Interviewer: The target is a UPF0033 domain-containing protein from Aeromonas, possibly just one domain of it: MERVDLRALRCPEPLIRVKLWLREAATGETRELLLSDPGSRRDIPRYLTRMGHHWETCEESADHLHLRVQVCHKELL

The starting binder is a nanobody: QVQLVESGGGSVQAGGSLRLSCAASGYPLILFITGWFRQAPGKEREGVAALDPEEGSTYYADSVKGRFTVSLDNAKNTVYLQMNSLKPEDTALYYCAAVAFPEGGLLDPEYYFYWGQGTQVTVSA

Co-folded model of the target and the binder:
């Protein structure tokens, strides 16, 4: 499983990187994300939920959020 | 980083049409909600139109609904504002803006992150 460290990036860059990945990813594909920016930690889970992707918290602290993401593209019909 | 450049502004008589362009570099605009905003002298900047390509939806201010159309050409990485039936009150400096995930209303300039420098539209009676 690929782990992507986005902790050095500030909002909105982590979310942009996630969007780029999701556009190329197939349903069922997985990735782990490391986040620190408060805006990104708030926005990325909300965005994933809005688009219908699965995510879960692997680890969380005041400075850090570690997510596991599974791609689930919406049906168009 | 996204850079936005507006073009297509100019002068036209009332009832005329103009098409504004917003060309982007850096990232594809399909990743963003894109908005058009305008500011007349002495007034606050106001939202005109917005496009959310991920939801395939468009939004318009009541004052321009039915006259203006926003669209995206993904191949050219350019958003357009087609302005028809122009009125003197449409006279303003027009800006395009972009945001990856808005925290508020799509016609609220406060929630947009990237901005162009603007193109002037003047509509004479």
């Amino acid at each position: 499983m690929e782990r992507v460290d986005l902790r050095a990036l500030r909002c909105p860059e982590p979310l942009i990187r996630v969007k780029l990945w999701l556009r190329e990813a197939a349903t069922g594909e997985t990735r782990e994300l490391l986040l620190s920016d408060p805006g990104s930690r708030r926005d990325i889970p909300r965005y994933l939920t809005r688009m219908g992707h699965h995510w879960e918290t692997c680890e969380e602290s005041a400075d850090h959020l570690h997510l596991r993401v599974q791609v689930c593209h919406k049906e168009l019909l | 980083q996204v850079q936005l450049v507006e073009s297509g502004g100019g002068s036209v008589q009332a009832g005329g049409s103009l098409r504004l362009s917003c060309a982007a570099s850096g990232y594809p605009l399909i990743l963003f909600i894109t908005g058009w905003f305008r500011q007349a002298p002495g007034k606050e900047r106001e939202g005109v139109a917005a496009l959310d390509p991920e939801e395939g939806s468009t939004y318009y201010a009541d004052s321009v609904k039915g006259r203006f159309t926003v669209s995206l050409d993904n191949a050219k990485n350019t958003v357009y504002l087609q302005m028809n039936s122009l009125k003197p009150e449409d006279t303003a400096l027009y800006y395009c803006a972009a945001v990856a995930f808005p925290e508020g209303g799509l016609l609220d300039p406060e929630y947009y992150f990237y901005w162009g420098q603007g193109t002037q539209v003047t509509v004479s009676a």

Where do they meet?

Designer: On a mostly helical surface of the target, including Pro12 through Arg23 and Asp43 through Met51. Numbering runs sequentially along each chain. All the structures and binding effects here are computed, not observed.

Interviewer: What does L31I, in CDR1, do to the binder's affinity for the target?

Designer: It raises the predicted affinity, making this mutant the running best. Like leucine, isoleucine lies against target Lys19, Leu20 and Arg23, with a backbone hydrogen bond to Lys19. Binder Pro28 now reaches target Leu20, while binder Gln1 and Tyr114 lose their contacts. Branching nearer the backbone may help seat the loop.

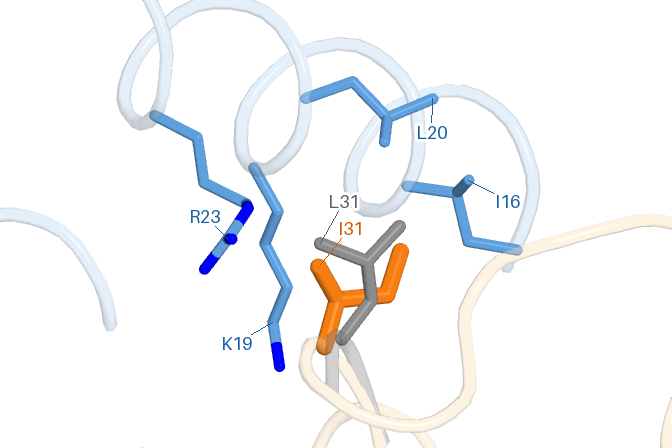
L31I beside target Ile16, Lys19, Leu20 and Arg23, with the old side chain gray, the new one orange and target residues blue. Here and below, any dashes link polar atoms that lie close in one sampled model; a bond that most other predictions lack is treated as absent in the text.

Interviewer: Does P109A, in CDR3, weaken the interaction?

Designer: No, the predicted interaction is essentially unaffected, and the running best stays. Neither proline nor alanine makes steady contact with the target, though binder Tyr114 returns to target Pro12.

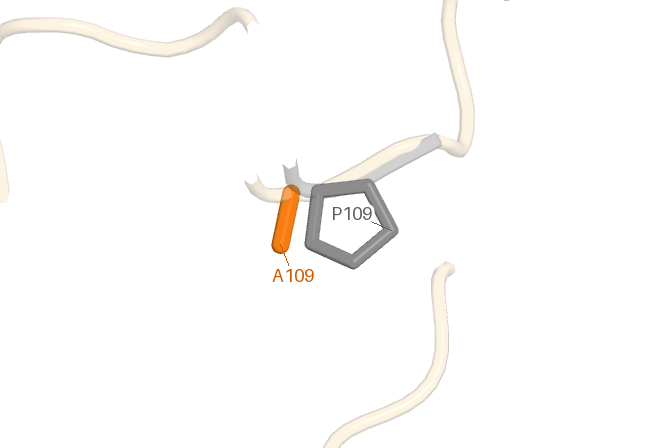
P109A, with no target residue near enough to draw.

Interviewer: Do E54A in CDR2 and F101Y in CDR3 do anything to binding at all?

Designer: Yes, they weaken predicted binding. Binder Glu54 forms a salt bridge with target Lys19 and a hydrogen bond to Tyr47, and alanine can make neither. Binder Phe101 rests among target Leu15, Asp43, Arg46, Tyr47 and Arg50; tyrosine keeps all but Arg50. Either loss could matter.

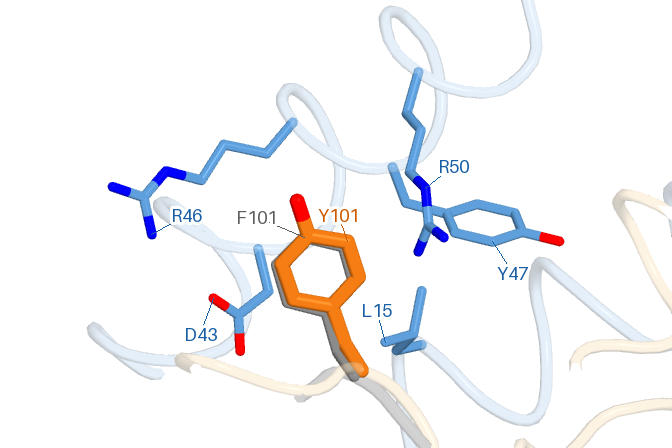
F101Y among target Leu15, Asp43, Arg46, Tyr47 and Arg50.

Interviewer: Is the mutant with I30D and I31Y in CDR1, plus F101E, an improvement over the running best?

Designer: No, it's predicted to be a large step backward. Binder Asp30 only grazes target Arg23, which isoleucine leans on. Binder Tyr31 adds a hydrogen bond to that arginine, and Glu101 gains a salt bridge with target Arg50 but leaves Leu15. The new polar bonds apparently can't repay the lost packing.

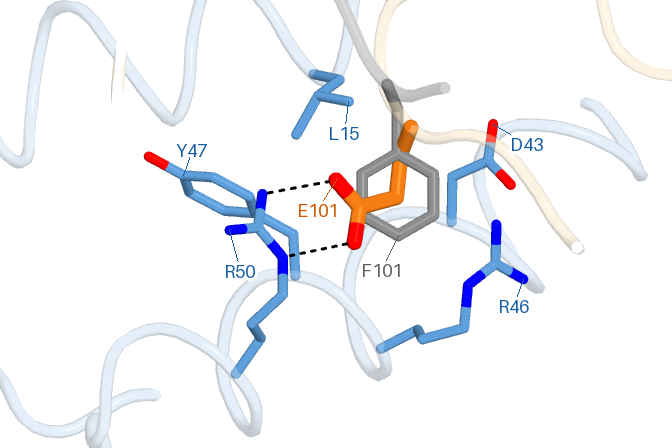
F101E with target Leu15, Asp43, Arg46, Tyr47 and Arg50.

Interviewer: Would E55M in CDR2 and P102I in CDR3 disrupt binding?

Designer: No, they enhance predicted binding, and both enter the running best. The old residues hardly reach target Arg50. Now binder Met55 packs against it, and the backbone of Ile102 hydrogen-bonds to it, perhaps because removing proline frees the loop. Binder Glu103 also moves its salt bridge from target Arg42 to Arg46, escaping the like charge of Asp43. The mutations share the credit.

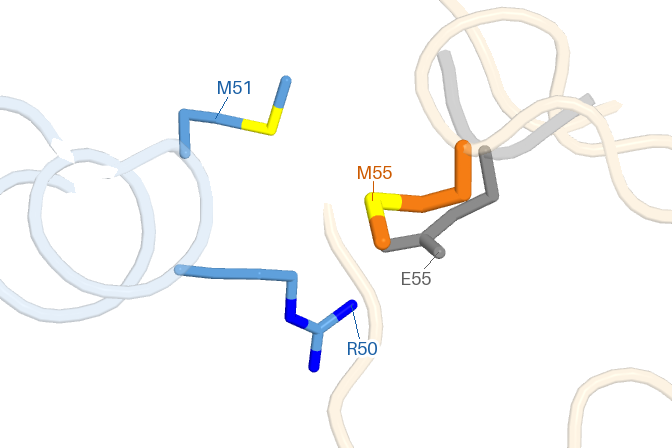
E55M next to target Arg50 and Met51.

Interviewer: What do E54Q and M55Q do to affinity?

Designer: They lower it, by prediction. Binder Gln54 hydrogen-bonds to target Lys19 and Tyr47, but lacks the charge for a salt bridge. Binder Gln55 merely brushes target Arg50, giving up methionine's packing. Hydrogen bonds alone seem a poor substitute.

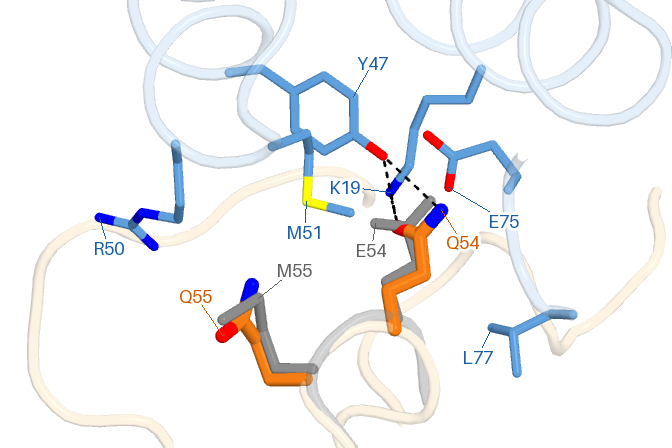
E54Q and M55Q near target Lys19, Tyr47, Arg50, Met51, Glu75 and Leu77.

Interviewer: Do Y27I, in CDR1, and F101H weaken the interaction?

Designer: Yes, the predicted interaction weakens sharply. Binder Tyr27 spans target Glu13, Ile16 and Leu20 and hydrogen-bonds to Glu13; the shorter isoleucine just skims Ile16. Binder His101 keeps only target Asp43 and Tyr47. Two regions lose contact at once, so this mutant can't apportion the damage.

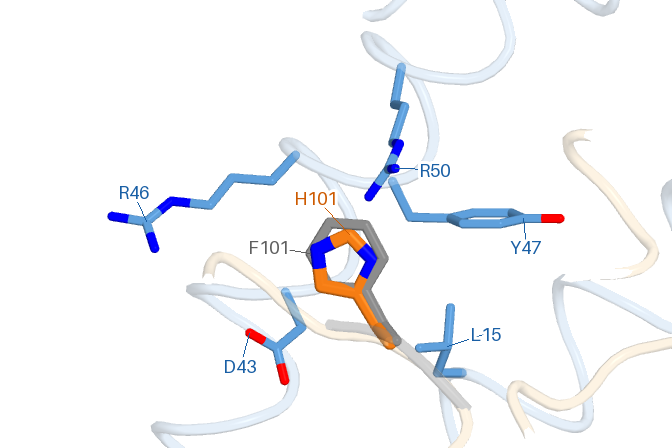
F101H among target Leu15, Asp43, Arg46, Tyr47 and Arg50.

Interviewer: Does F101Q alone do anything to binding?

Designer: Yes, it weakens binding in the model. Glutamine keeps target Leu15 and Tyr47 and hydrogen-bonds to Arg50, but no longer lies against Asp43 or Arg46. Binder Met55 and Ile102 also let go of that Arg50. I infer that phenylalanine's broad ring both fills this spot and supports its neighbors.

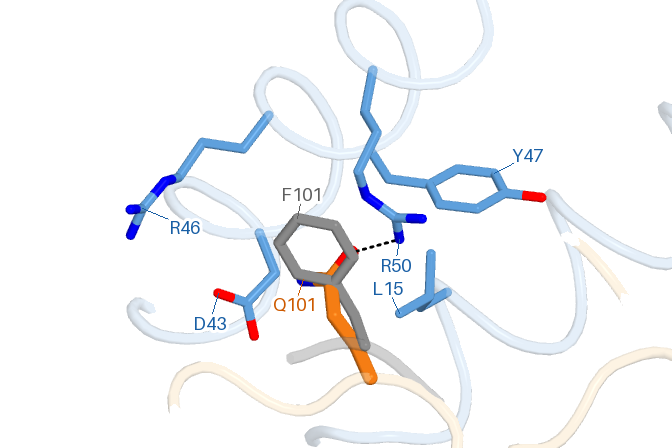
F101Q with target Leu15, Asp43, Arg46, Tyr47 and Arg50.

Interviewer: Is the Y27T and E54Y mutant an improvement over the running best?

Designer: No, the prediction is a major setback. Binder Thr27 reaches only target Leu20. Binder Tyr54 lies against target Lys19, Met51 and Leu77, but the salt bridge and the hydrogen bond to Tyr47 are gone. Binder Gln1 and Tyr114 pick up hydrogen bonds to target Glu13, evidently without compensating.

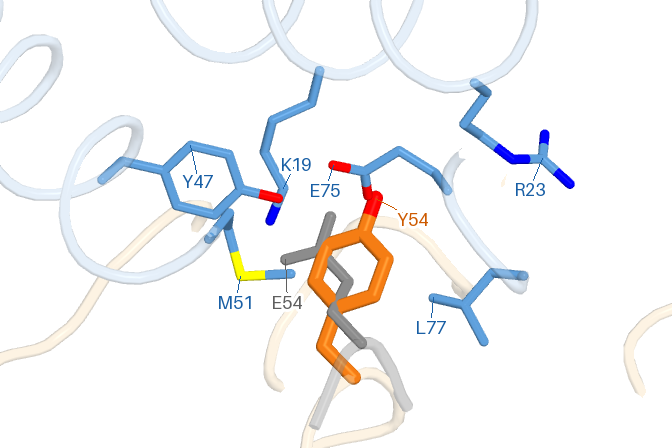
E54Y near target Lys19, Arg23, Tyr47, Met51, Glu75 and Leu77.

Interviewer: Would I30F and I31R disrupt binding?

Designer: Yes, predicted binding is severely disrupted. No reliable bound arrangement emerges, so there are no new contacts to read. Arginine at binder position 31 would put a positive charge beside target Lys19 and Arg23, which is a plausible cause, but the bulkier Phe30 could contribute.

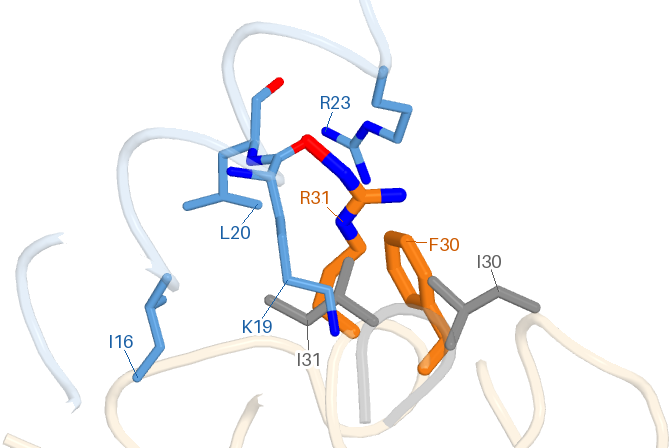
I31R and I30F beside target Ile16, Lys19, Leu20 and Arg23.

Interviewer: What does F101H do to affinity by itself?

Designer: It lowers predicted affinity steeply. Of phenylalanine's target partners, histidine retains only Leu15, and binder Ile102 loses its hydrogen bond to target Arg50. So this mutation is damaging even without Y27I. A smaller, more polar ring seems unable to do the job.

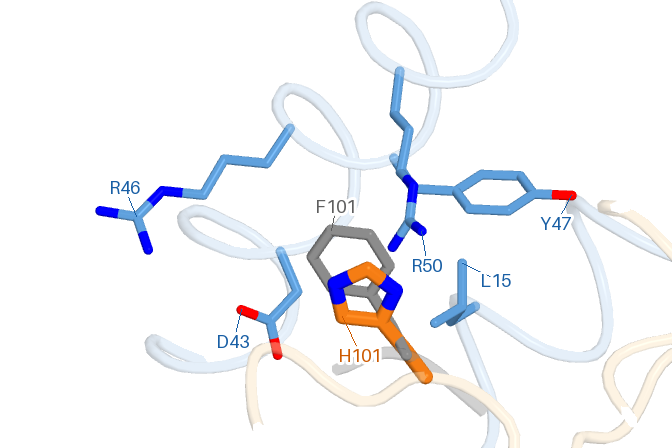
F101H set against target Leu15, Asp43, Arg46, Tyr47 and Arg50.

Interviewer: Do E54F and Y114W, the latter in CDR3, weaken the interaction?

Designer: Yes, greatly, according to the prediction. Binder Trp114 adds target Ile16 to tyrosine's contact with Pro12. But binder Phe54, like Tyr54 earlier, trades its polar bonds for packing against target Lys19, Met51 and Leu77, and binder Met55 leaves target Arg50. That parallel makes me suspect position 54, without clearing the tryptophan.

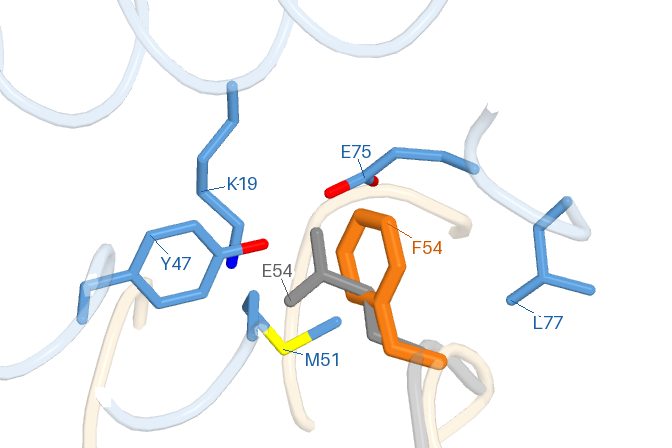
E54F near target Lys19, Tyr47, Met51, Glu75 and Leu77.

Interviewer: Do I31F and G104S, the latter in CDR3, do anything to binding?

Designer: Yes, they weaken predicted binding a great deal. Binder Phe31 keeps target Lys19 and Leu20 but loses Arg23, and binder Pro28 comes off target Leu20. The ring may be too bulky. Binder position 104 has no steady contact before or after, though replacing glycine could restrict the loop's shape.

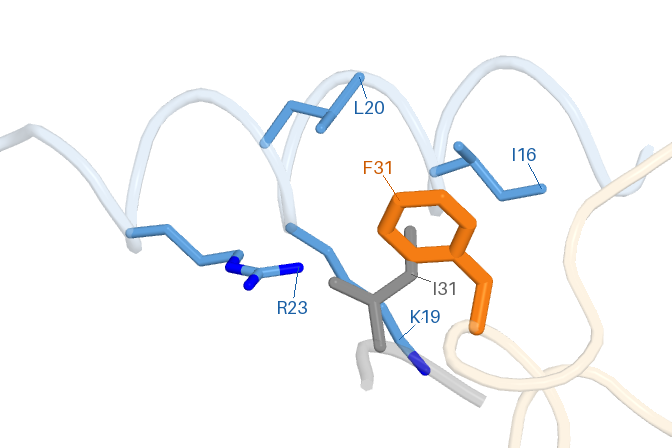
I31F beside target Ile16, Lys19, Leu20 and Arg23.

Interviewer: Is the mutant with Y27F, I31T and F32R, all in CDR1, an improvement over the running best?

Designer: No, it's predicted to be far worse, and its placement is too uncertain to read contacts. Chemically, binder Phe27 lacks the hydroxyl that can bond to target Glu13, Thr31 offers less hydrophobic surface, and Arg32 puts a charge where phenylalanine covers target Ile16. Any of these could hurt.

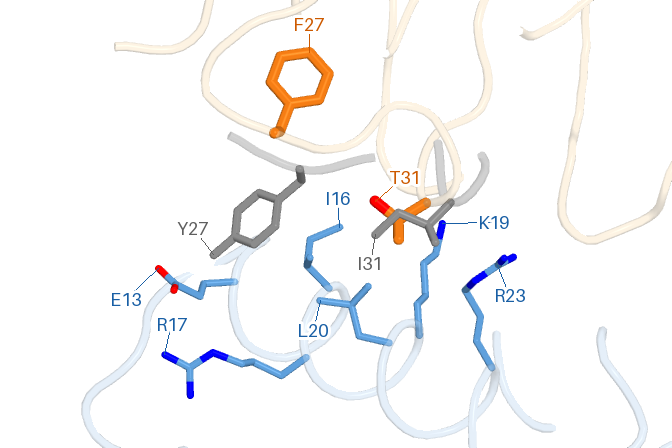
I31T and Y27F with target Glu13, Ile16, Arg17, Lys19, Leu20 and Arg23.

Interviewer: Would F32D and F101W disrupt binding?

Designer: Yes, badly, in the prediction, which again finds no dependable complex. Binder Asp32 would be a poor partner for the hydrophobic target Ile16, and Trp101 might crowd the space around target Leu15 and Tyr47. Both explanations are conjecture.

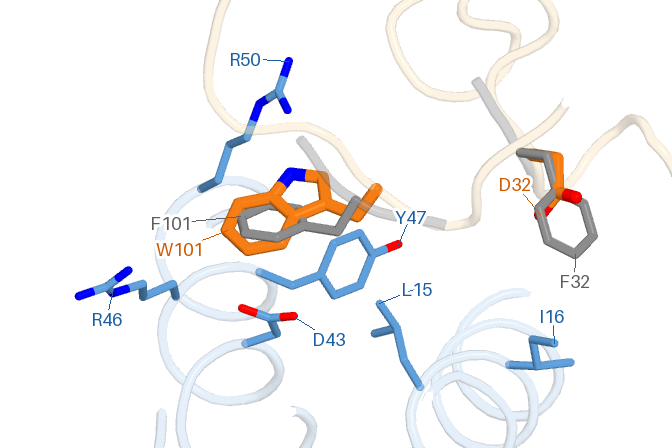
F101W and F32D with target Leu15, Ile16, Asp43, Arg46, Tyr47 and Arg50.

Interviewer: What do I31D and M55L do to affinity?

Designer: They cut predicted affinity drastically, leaving no trustworthy bound structure. Aspartate might look suited to target Lys19 and Arg23, but binder Ile31 probably uses their hydrocarbon stems, along with Leu20, as a hydrophobic surface. Leucine's effect at binder position 55 can't be separated out.

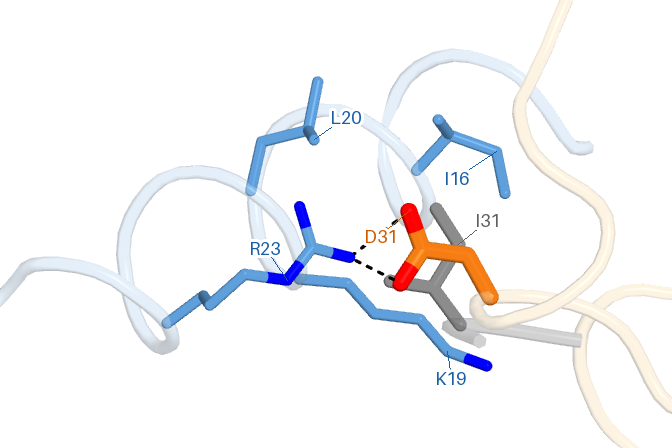
I31D beside target Ile16, Lys19, Leu20 and Arg23.

Interviewer: Do A100P, P109A and F113M, all in CDR3, weaken the interaction?

Designer: No, the predicted interaction tightens, and this becomes the running best. Binder Pro100 keeps alanine's contact with target Leu15 and its backbone hydrogen bond to Lys19, and adds Pro12 and Ile16. Binder Met113 touches target Cys11 as well as phenylalanine's partner, Pro12. Binder Tyr114 gains target Ile16, though binder Met55 slips off target Arg50. Binder Ala109 still has no steady contact and was neutral earlier, so fuller hydrophobic coverage from the other mutations is the likelier cause.

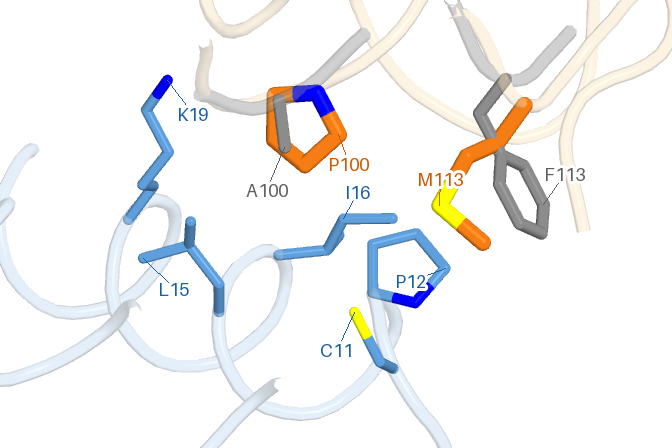
A100P and F113M with target Cys11, Pro12, Leu15, Ile16 and Lys19.

Interviewer: Which design is best overall?

Designer: That one, carrying L31I, E55M, A100P, P102I, P109A and F113M. It's predicted to bind far better than the start, with a confidently modelled interface.

Its sequence is: QVQLVESGGGSVQAGGSLRLSCAASGYPLIIFITGWFRQAPGKEREGVAALDPEMGSTYYADSVKGRFTVSLDNAKNTVYLQMNSLKPEDTALYYCAAVPFIEGGLLDAEYYMYWGQGTQVTVSA

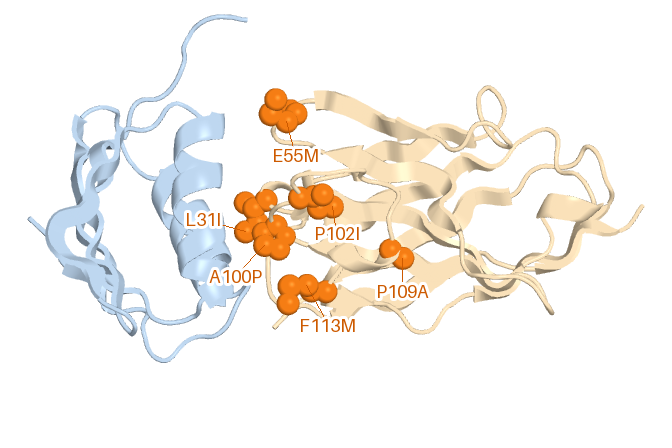
The whole final complex, with the target pale blue, the binder pale orange and side chains that differ from the start as orange spheres.

Interviewer: What does this target want from a binder?

Designer: The predictions favor close hydrophobic packing, supported by well-placed polar bonds. The clearest preferences are binder Phe101, between target Leu15, Tyr47 and the neighboring arginines, and the compact Ile31 against target Lys19, Leu20 and Arg23.

Evidence from combined mutations also favors binder Tyr27 reaching target Glu13, Phe32 covering target Ile16, and a negative charge at binder position 54 for target Lys19. Binder Pro100 and Met113 suit the hydrophobic patch around target Pro12. Binder Ile102 offers its backbone to target Arg50, while Glu103 pairs with target Arg46. Binder Met55 arrived with a gain, but its packing doesn't persist.

The predictions argue against polar replacements at binder position 101 and, less directly, against rings or charges at 31, charges at 32, shorter side chains at 27, and losing the acid at 54. On this surface, a new hydrogen bond or salt bridge is not expected to be worth sacrificing a snug hydrophobic fit.